User: The target is the metallopeptidase ImmA from Negativicutes, possibly a single domain of it, and the binder is a nanobody.

Target: MLNLKLRAKNLVKKYGTSDPYYIARELKFEIVFCDMPYKINGMWRRILRRKYIFIDENLNEWQKKAVLCHELGHFLCHKGYSSYNIAGRTFFQNTRKENEANAFSAELMSYSSDIDKRYIIQFLELGHKK

Starting nanobody: EVQLLESGGGEVQPGGSLRLSCAASGFTIEDRFMSWYRQAPGKQREWVSIILIFDLTWYAESVKGRFTISRDNAKNTLYLQMSSLRAEDTAVYYCARPDPVKDPSRRTSRYYWGQGTLVTVKP

Modelled complex:
């Protein structure tokens, strides 16, 4: 928990903003809002030499932001981890990494949002869509 | 100018097959994400499938295992191979290109749409 709070703080300091859309663009991510497969709210993926973050277009504004912060958490904290987990599946390879990305999202979101971190984490943990 | 033109729709018996085409101009489909959507009479538009660069594909649950998205980069054309067709697959099918967001303040992607092609699966 403290490590992820510090990582979020350092990220905000580095870019001079807590806006995850701006930060993602500075990290050279291309962000795509589209329909996603069953139970997937978003993912990041390196395809060739480009980095993409896909976000379910059916999410509301704060949910899109939380998913973006979650994917940034994977990119920044979990080098080499594939981000196309399916929520609630036993082949989730690393529950610790998912919990860390959820906590990172809640920490980064807290700089610009008054939404309770517990609600953000609850949303990210459910991962159910459709 | 980006243009998408769908073709290959028609009438088919239940259990039959059709291949839809989407001819793209004004860009190279190999470099883009491409999608199929459909809209049945009186219903909202529904996502069907997407193909990414490097040919990673995703499908809506309702068509998984029956529909295959693909492309022919030499012809700059997107395909949807449909099989085991059912009455509920009757719709106008649209090809689309969702673009990455250029403006950081926006929370939705721009889509380019074709005009659609009608698929009718007889009762």
């Amino acid at each position: 928990m403290l490590n992820l709070k510090l990582r979020a703080k350092n990220l905000v300091k580095k870019y001079g903003t807590s806006d995850p859309y701006y930060i993602a663009r500075e990290l050279k991510f291309e962000i795509v809002f589209c329909d996603m497969p069953y139970k997937i709210n978003g993912m990041w993926r390196r395809i060739l030499r480009r980095k993409y973050i896909f976000i379910d277009e059916n999410l509301n504004e704060w949910q899109k932001k939380a998913v973006l912060c979650h994917e940034l958490g994977h990119f920044l904290c979990h080098k080499g981890y594939s981000s196309y987990n399916i929520a609630g599946r036993t082949f989730f390879q690393n529950t610790r990494k998912e919990n860390e990305a959820n906590a990172f999202s809640a920490e980064l979101m807290s700089y610009s949002s008054d939404i309770d971190k517990r609600y953000i984490i609850q949303f990210l943990e459910l991962g159910h869509k459709k | 100018e980006v243009q998408l033109l769908e073709s290959g729709g028609g009438e088919v018996q239940p259990g039959g097959s059709l291949r839809l085409s989407c001819a793209a101009s004004g860009f190279t489909i190999e470099d883009r994400f491409m999608s199929w959507y459909r809209q049945a009479p009186g219903k909202q538009r529904e996502w069907v499938s997407i193909i990414l660069i490097f040919d990673l594909t995703w499908y809506a649950e309702s068509v998984k295992g029956r529909f295959t998205i693909s492309r022919d980069n030499a012809k700059n054309t997107l395909y949807l191979q449909m099989s085991s067709l059912r009455a509920e697959d009757t719709a106008v099918y649209y090809c689309a290109r969702p673009d990455p967001v250029k403006d950081p303040s926006r929370r939705t992607s721009r889509y380019y749409w074709g005009q659609g092609t009608l698929v009718t699966v007889k009762p």

Where is the site?

Model: It centres on target strands carrying Val32, Phe33, Ile47 and Phe54, with neighbouring loops and helices. Numbering is sequential along each chain, not an antibody scheme. Every structure and binding outcome here is computed rather than measured.

User: What do L56E and K102T do to the starting design?

Model: Leu56 in CDR2 grazes target Arg45, and Lys102 in CDR3 hydrogen-bonds through its backbone to target Arg25. The modelled interface improves, making this the current lead. Thr102 keeps the backbone bond, while Glu56 forms a salt bridge with Arg45. That pairing plausibly helps, though neither mutation is tested alone.

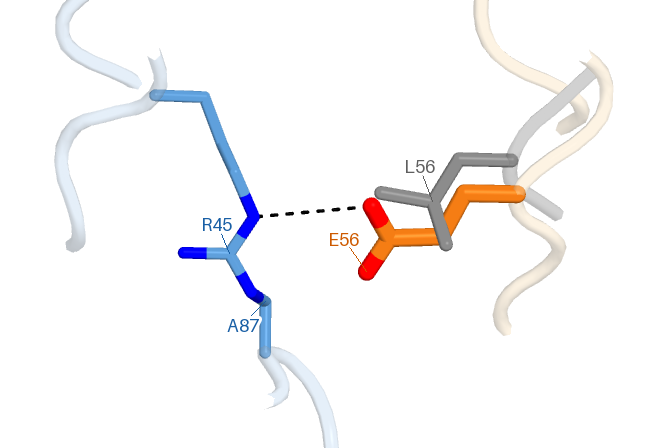
L56E beside target Arg45 and Ala87, with the old side chain gray, the new one orange and target residues blue. Here and below, any dashes link polar atoms that lie close in one sampled model; only those that persist from model to model count as bonds in the text.

User: What about S109W?

Model: Ser109 in CDR3 rests against target Phe33 and hydrogen-bonds to its backbone. This design is a much poorer predicted binder than the current lead. It has no reliable placement, perhaps because tryptophan cannot fit so near the strand.

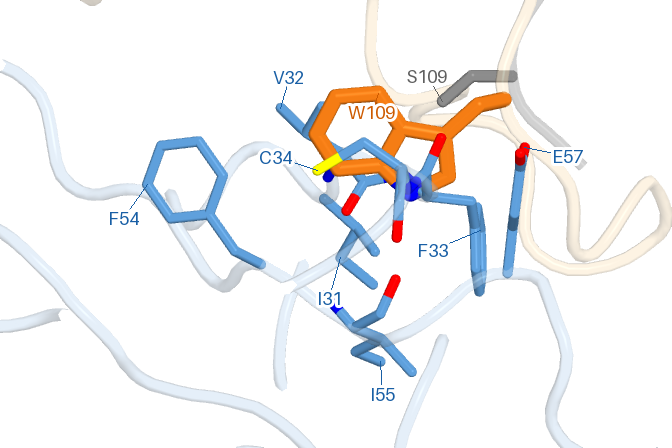
S109W laid onto the earlier pose, near target Val32, Phe33 and Cys34.

User: And T102E with R107E?

Model: In CDR3, Thr102 bonds to target Arg25, while Arg107 contacts target Tyr21 and Lys64 and pairs with Glu61. The modelled interface deteriorates sharply. No dependable pose emerges; added negative charge may be repelled by the target's nearby acidic residues.

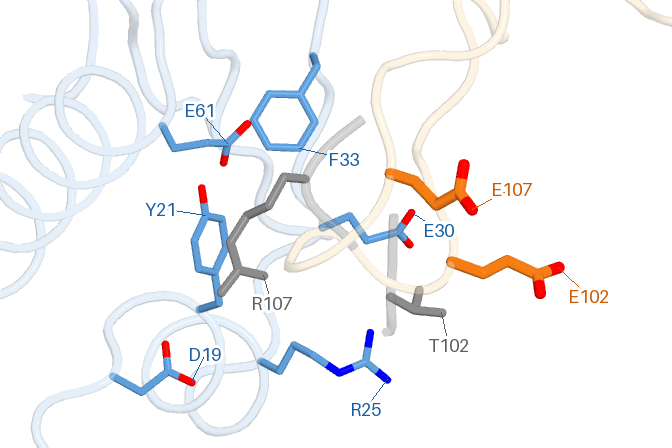
T102E and R107E with target Tyr21, Arg25, Glu30 and Glu61.

User: How do V101K and Y111R fare?

Model: Val101 in CDR3 pairs backbones with target Ile31 and leans on target Phe33; binder Tyr111 hydrogen-bonds to target Glu57. The result is a far poorer predicted binder, with uncertain docking. Burying lysine at a hydrophobic contact could be costly, but either mutation may contribute.

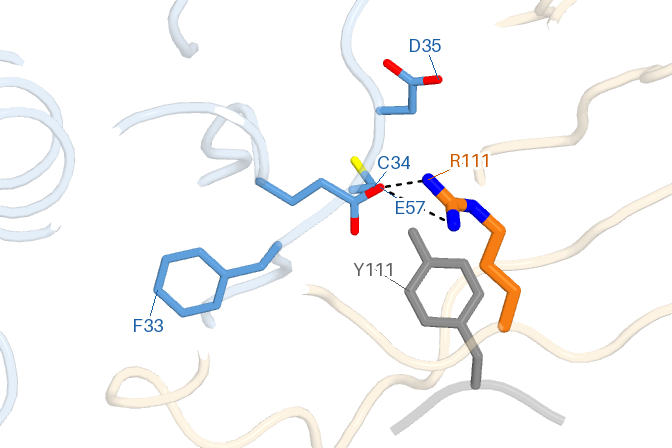
Y111R near target Phe33, Asp35 and Glu57.

User: What happens with P98F?

Model: Pro98 in CDR3 has no consistent target contact. Even so, the modelled interface deteriorates greatly, leaving no trustworthy pose. Contacts don't explain this, though a large ring might crowd the loop's base.

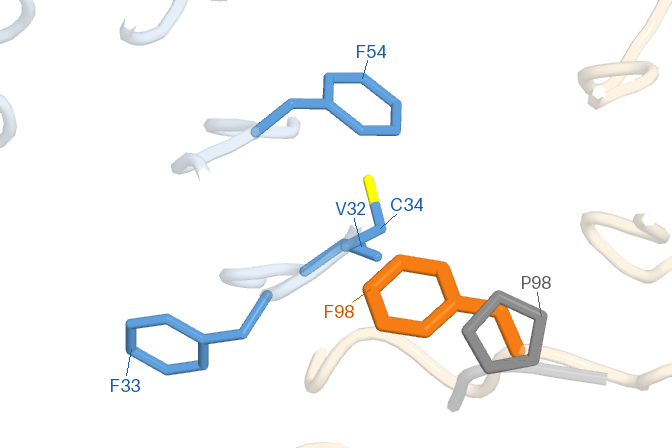
P98F overlaid on the earlier pose, beside target Val32, Phe33 and Cys34.

User: And Y111P?

Model: This replaces the CDR3 tyrosine bonded to target Glu57, and gives a much poorer predicted binder. The pose is unresolved. Proline cannot make that bond and may also distort the backbone.

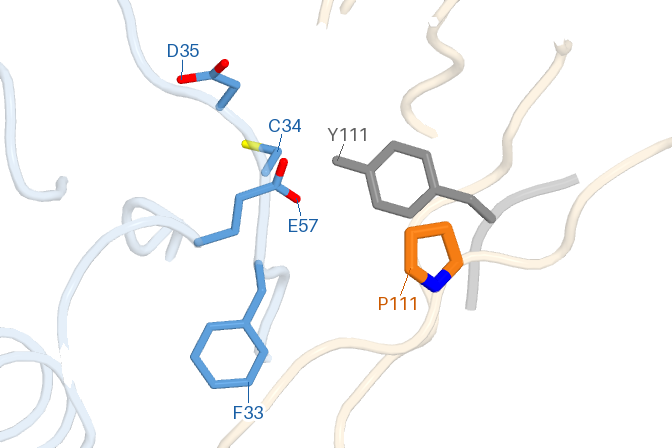
Y111P with target Phe33, Asp35 and Glu57.

User: What does F54G do?

Model: The binder's Phe54, in CDR2, lies against target Ile47 and Leu48. The modelled interface improves greatly, and G54 joins the earlier two mutations in the current lead. Glycine only brushes Ile47, so the gain may reflect relieved crowding or an easier loop turn.

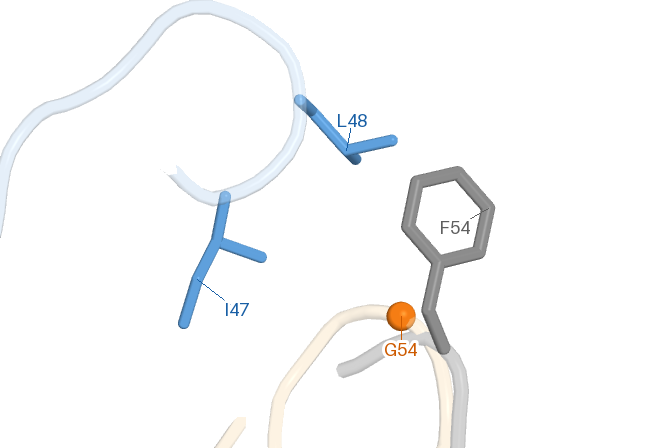
F54G beside target Ile47 and Leu48.

User: What about G54Y at the same position?

Model: Gly54 has just that faint contact with target Ile47. With tyrosine, the design is a far poorer predicted binder. The ring reaches target Leu48, yet, like phenylalanine, seems to cost more than its contact returns.

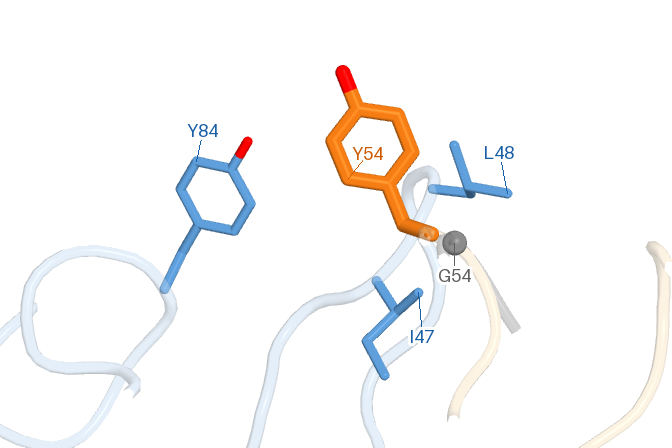
G54Y near target Ile47, Leu48 and Tyr84.

User: How about P98I with Y111K?

Model: Pro98 now skims target Val32, while Tyr111 hydrogen-bonds to target Glu57 and the target Phe33 backbone. This is a better predicted binder and becomes the current lead. Lys111 forms a salt bridge with Glu57, and Ile98 lightly touches target Val32 through Cys34. The charge pair is a plausible cause, but the two effects are not separated.

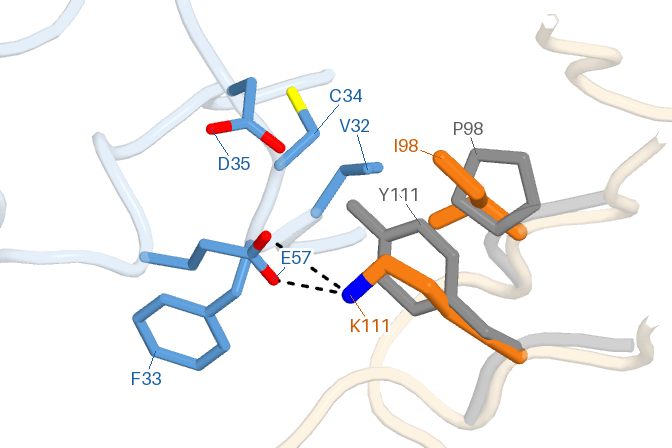
P98I and Y111K with target Val32, Phe33, Cys34 and Glu57.

User: What follows from R107Y and S109V?

Model: Arg107 touches target Tyr21 and pairs with Glu61, but sits near the target's positive Lys65; Ser109 bonds to the target Phe33 backbone. Predicted binding is about the same, so the current lead stays. Neither new residue holds a steady contact, while binder Glu61 meets target Tyr38 and Thr102 regains its bond to target Arg25. The lost contacts seem dispensable or compensated.

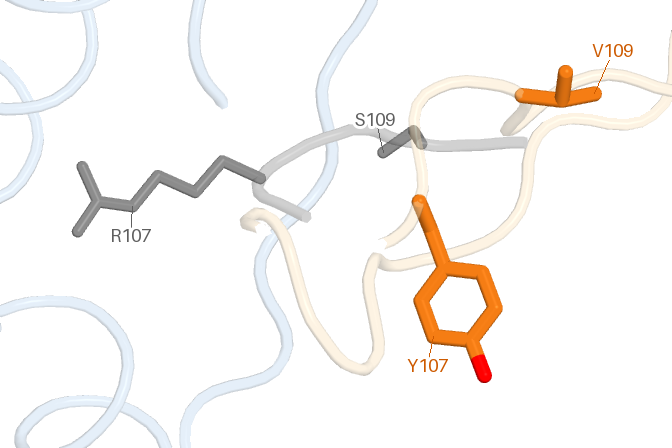
R107Y and S109V, with the old binder laid onto the new pose and no target residue close enough to draw.

User: And R107M alone?

Model: This removes arginine's charge from beside target Glu61 and Lys65. The modelled interface holds level. Methionine lies along target Tyr21, Phe33, Glu61, Lys64 and Lys65, so packing and reduced repulsion may offset the lost salt bridge.

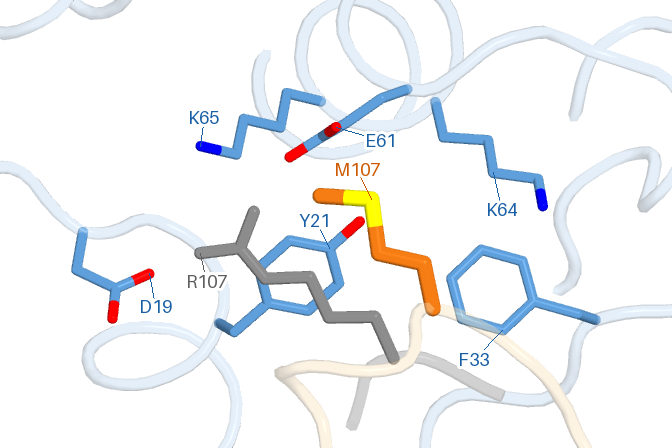
R107M among target Tyr21, Phe33, Glu61, Lys64 and Lys65.

User: What does G54V change?

Model: Gly54 hardly reaches target Ile47, and with valine the design is neither a better nor a poorer predicted binder. Valine contacts target Ile47 and Leu48. Its tolerance suggests that the aromatics suffer from bulk, and that the turn does not require glycine.

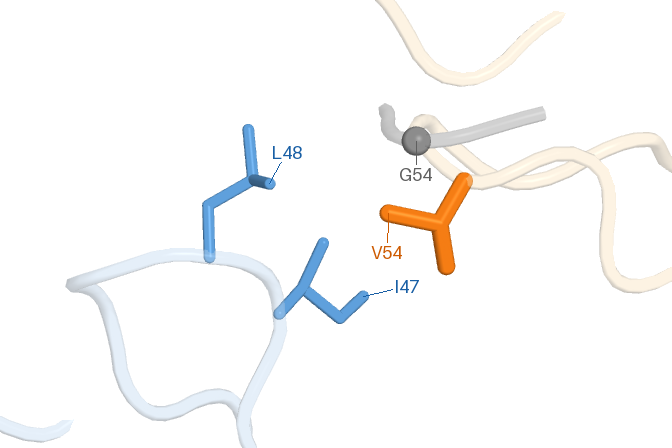
G54V beside target Ile47 and Leu48.

User: And L52Q?

Model: Leu52 in CDR2 sits against target Phe54. Predicted binding is essentially unchanged. Glutamine keeps that contact, probably because its side chain can cover a similar surface.

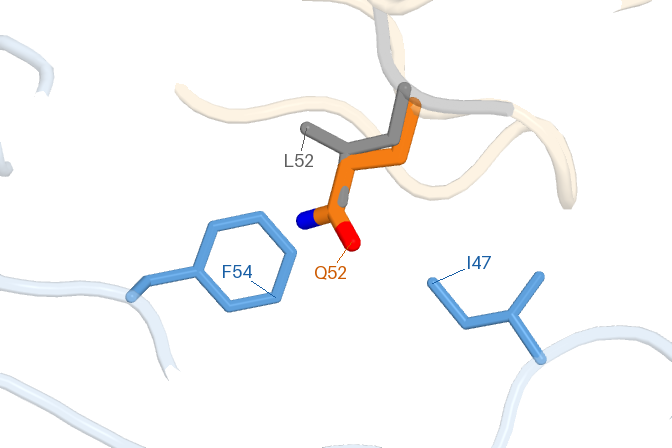
L52Q with target Ile47 and Phe54.

User: How do F33K and T108I compare with the current lead?

Model: The binder's Phe33, in CDR1, nestles among target Val32, Tyr52 and Phe54; Thr108 in CDR3 grazes the target's Phe33. The modelled interface deteriorates severely, and no convincing pose remains. Placing a charge on that hydrophobic patch is the likelier cause, though T108I may contribute.

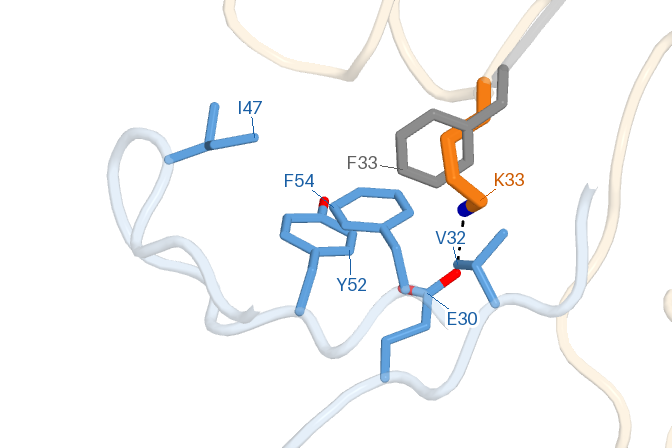
F33K near target Val32, Tyr52 and Phe54.

User: What about E56L with W58F?

Model: In CDR2, Glu56 pairs with target Arg45, and Trp58 spans target Met36, Pro37, Met43, Phe54 and Ile86. The design is a poorer predicted binder. Leucine loses the salt bridge, and phenylalanine retains only Pro37 and Met43. Either loss could matter.

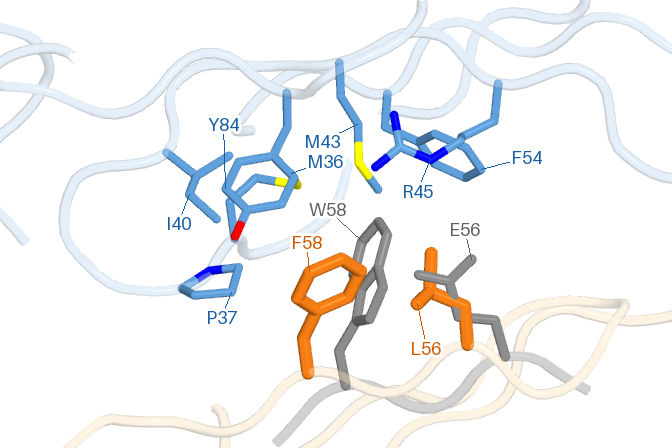
E56L and W58F with target Met36, Pro37, Met43, Arg45 and Phe54.

User: And P100M with R107L?

Model: Pro100 in CDR3 touches target Glu30 and Val32; Arg107 meets target Tyr21 and Glu61. The modelled interface is comparable. Met100 additionally reaches target Tyr52, and Leu107 rests on target Tyr21, Phe33 and Glu61, while binder Ile53 leaves target Ile47. Gains and losses may cancel.

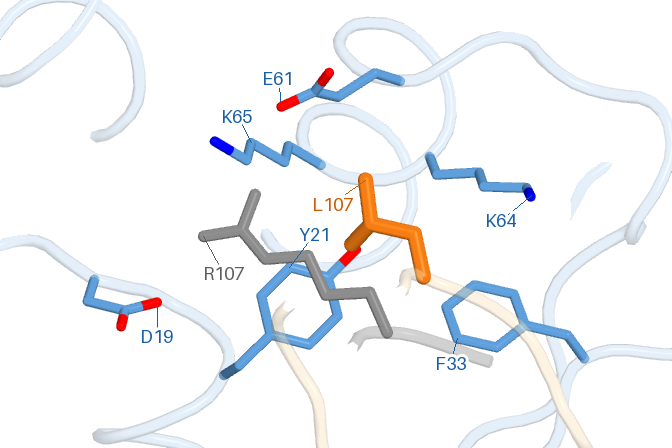
R107L beside target Tyr21, Phe33, Glu61 and Lys64.

User: What does R107N do?

Model: It replaces the arginine paired with target Glu61, and predicted binding stays much the same. Asparagine contacts target Tyr21 and Phe33, again suggesting that this salt bridge brings little net benefit.

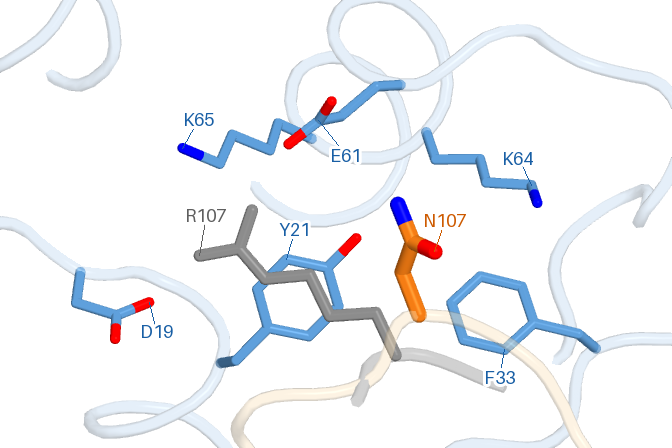
R107N near target Tyr21, Phe33 and Glu61.

User: Which design is best overall?

Model: The current lead, carrying F54G, L56E, P98I, K102T and Y111K. It is a far better predicted binder than the start, with a confidently modelled interface.

Final nanobody: EVQLLESGGGEVQPGGSLRLSCAASGFTIEDRFMSWYRQAPGKQREWVSIILIGDETWYAESVKGRFTISRDNAKNTLYLQMSSLRAEDTAVYYCARIDPVTDPSRRTSRKYWGQGTLVTVKP

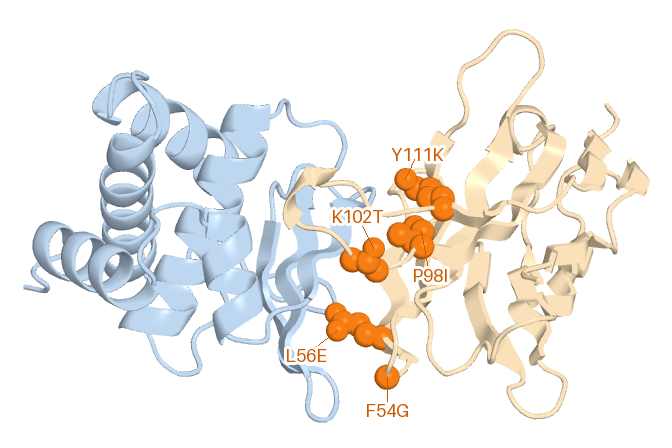
The final complex, with the target pale blue, the binder pale orange and side chains that differ from the start as orange spheres.

User: What does this target want from a binder?

Model: The predictions favor a hydrophobic core, with binder Phe33 over target Val32, Tyr52 and Phe54, and binder Trp58 over target Met36, Pro37 and Met43. Framework Tyr37 and Trp47, never varied, contact the target's Asp35 loop, while binder Val101 pairs with the strand at target Ile31. Complementary charges flank this core: binder Glu56 faces target Arg45, and binder Lys111 faces target Glu57. Much of this evidence comes from paired mutations, so individual contributions are inferred.

On the binder, the predictions also favor glycine or valine at 54, and tolerate glutamine at 52 and several uncharged residues at 107. They disfavor aromatics at 54, phenylalanine at 98, tryptophan at 109 and proline at 111. Less certainly, they argue against lysine at 33 or 101 and glutamates at 102 and 107 together.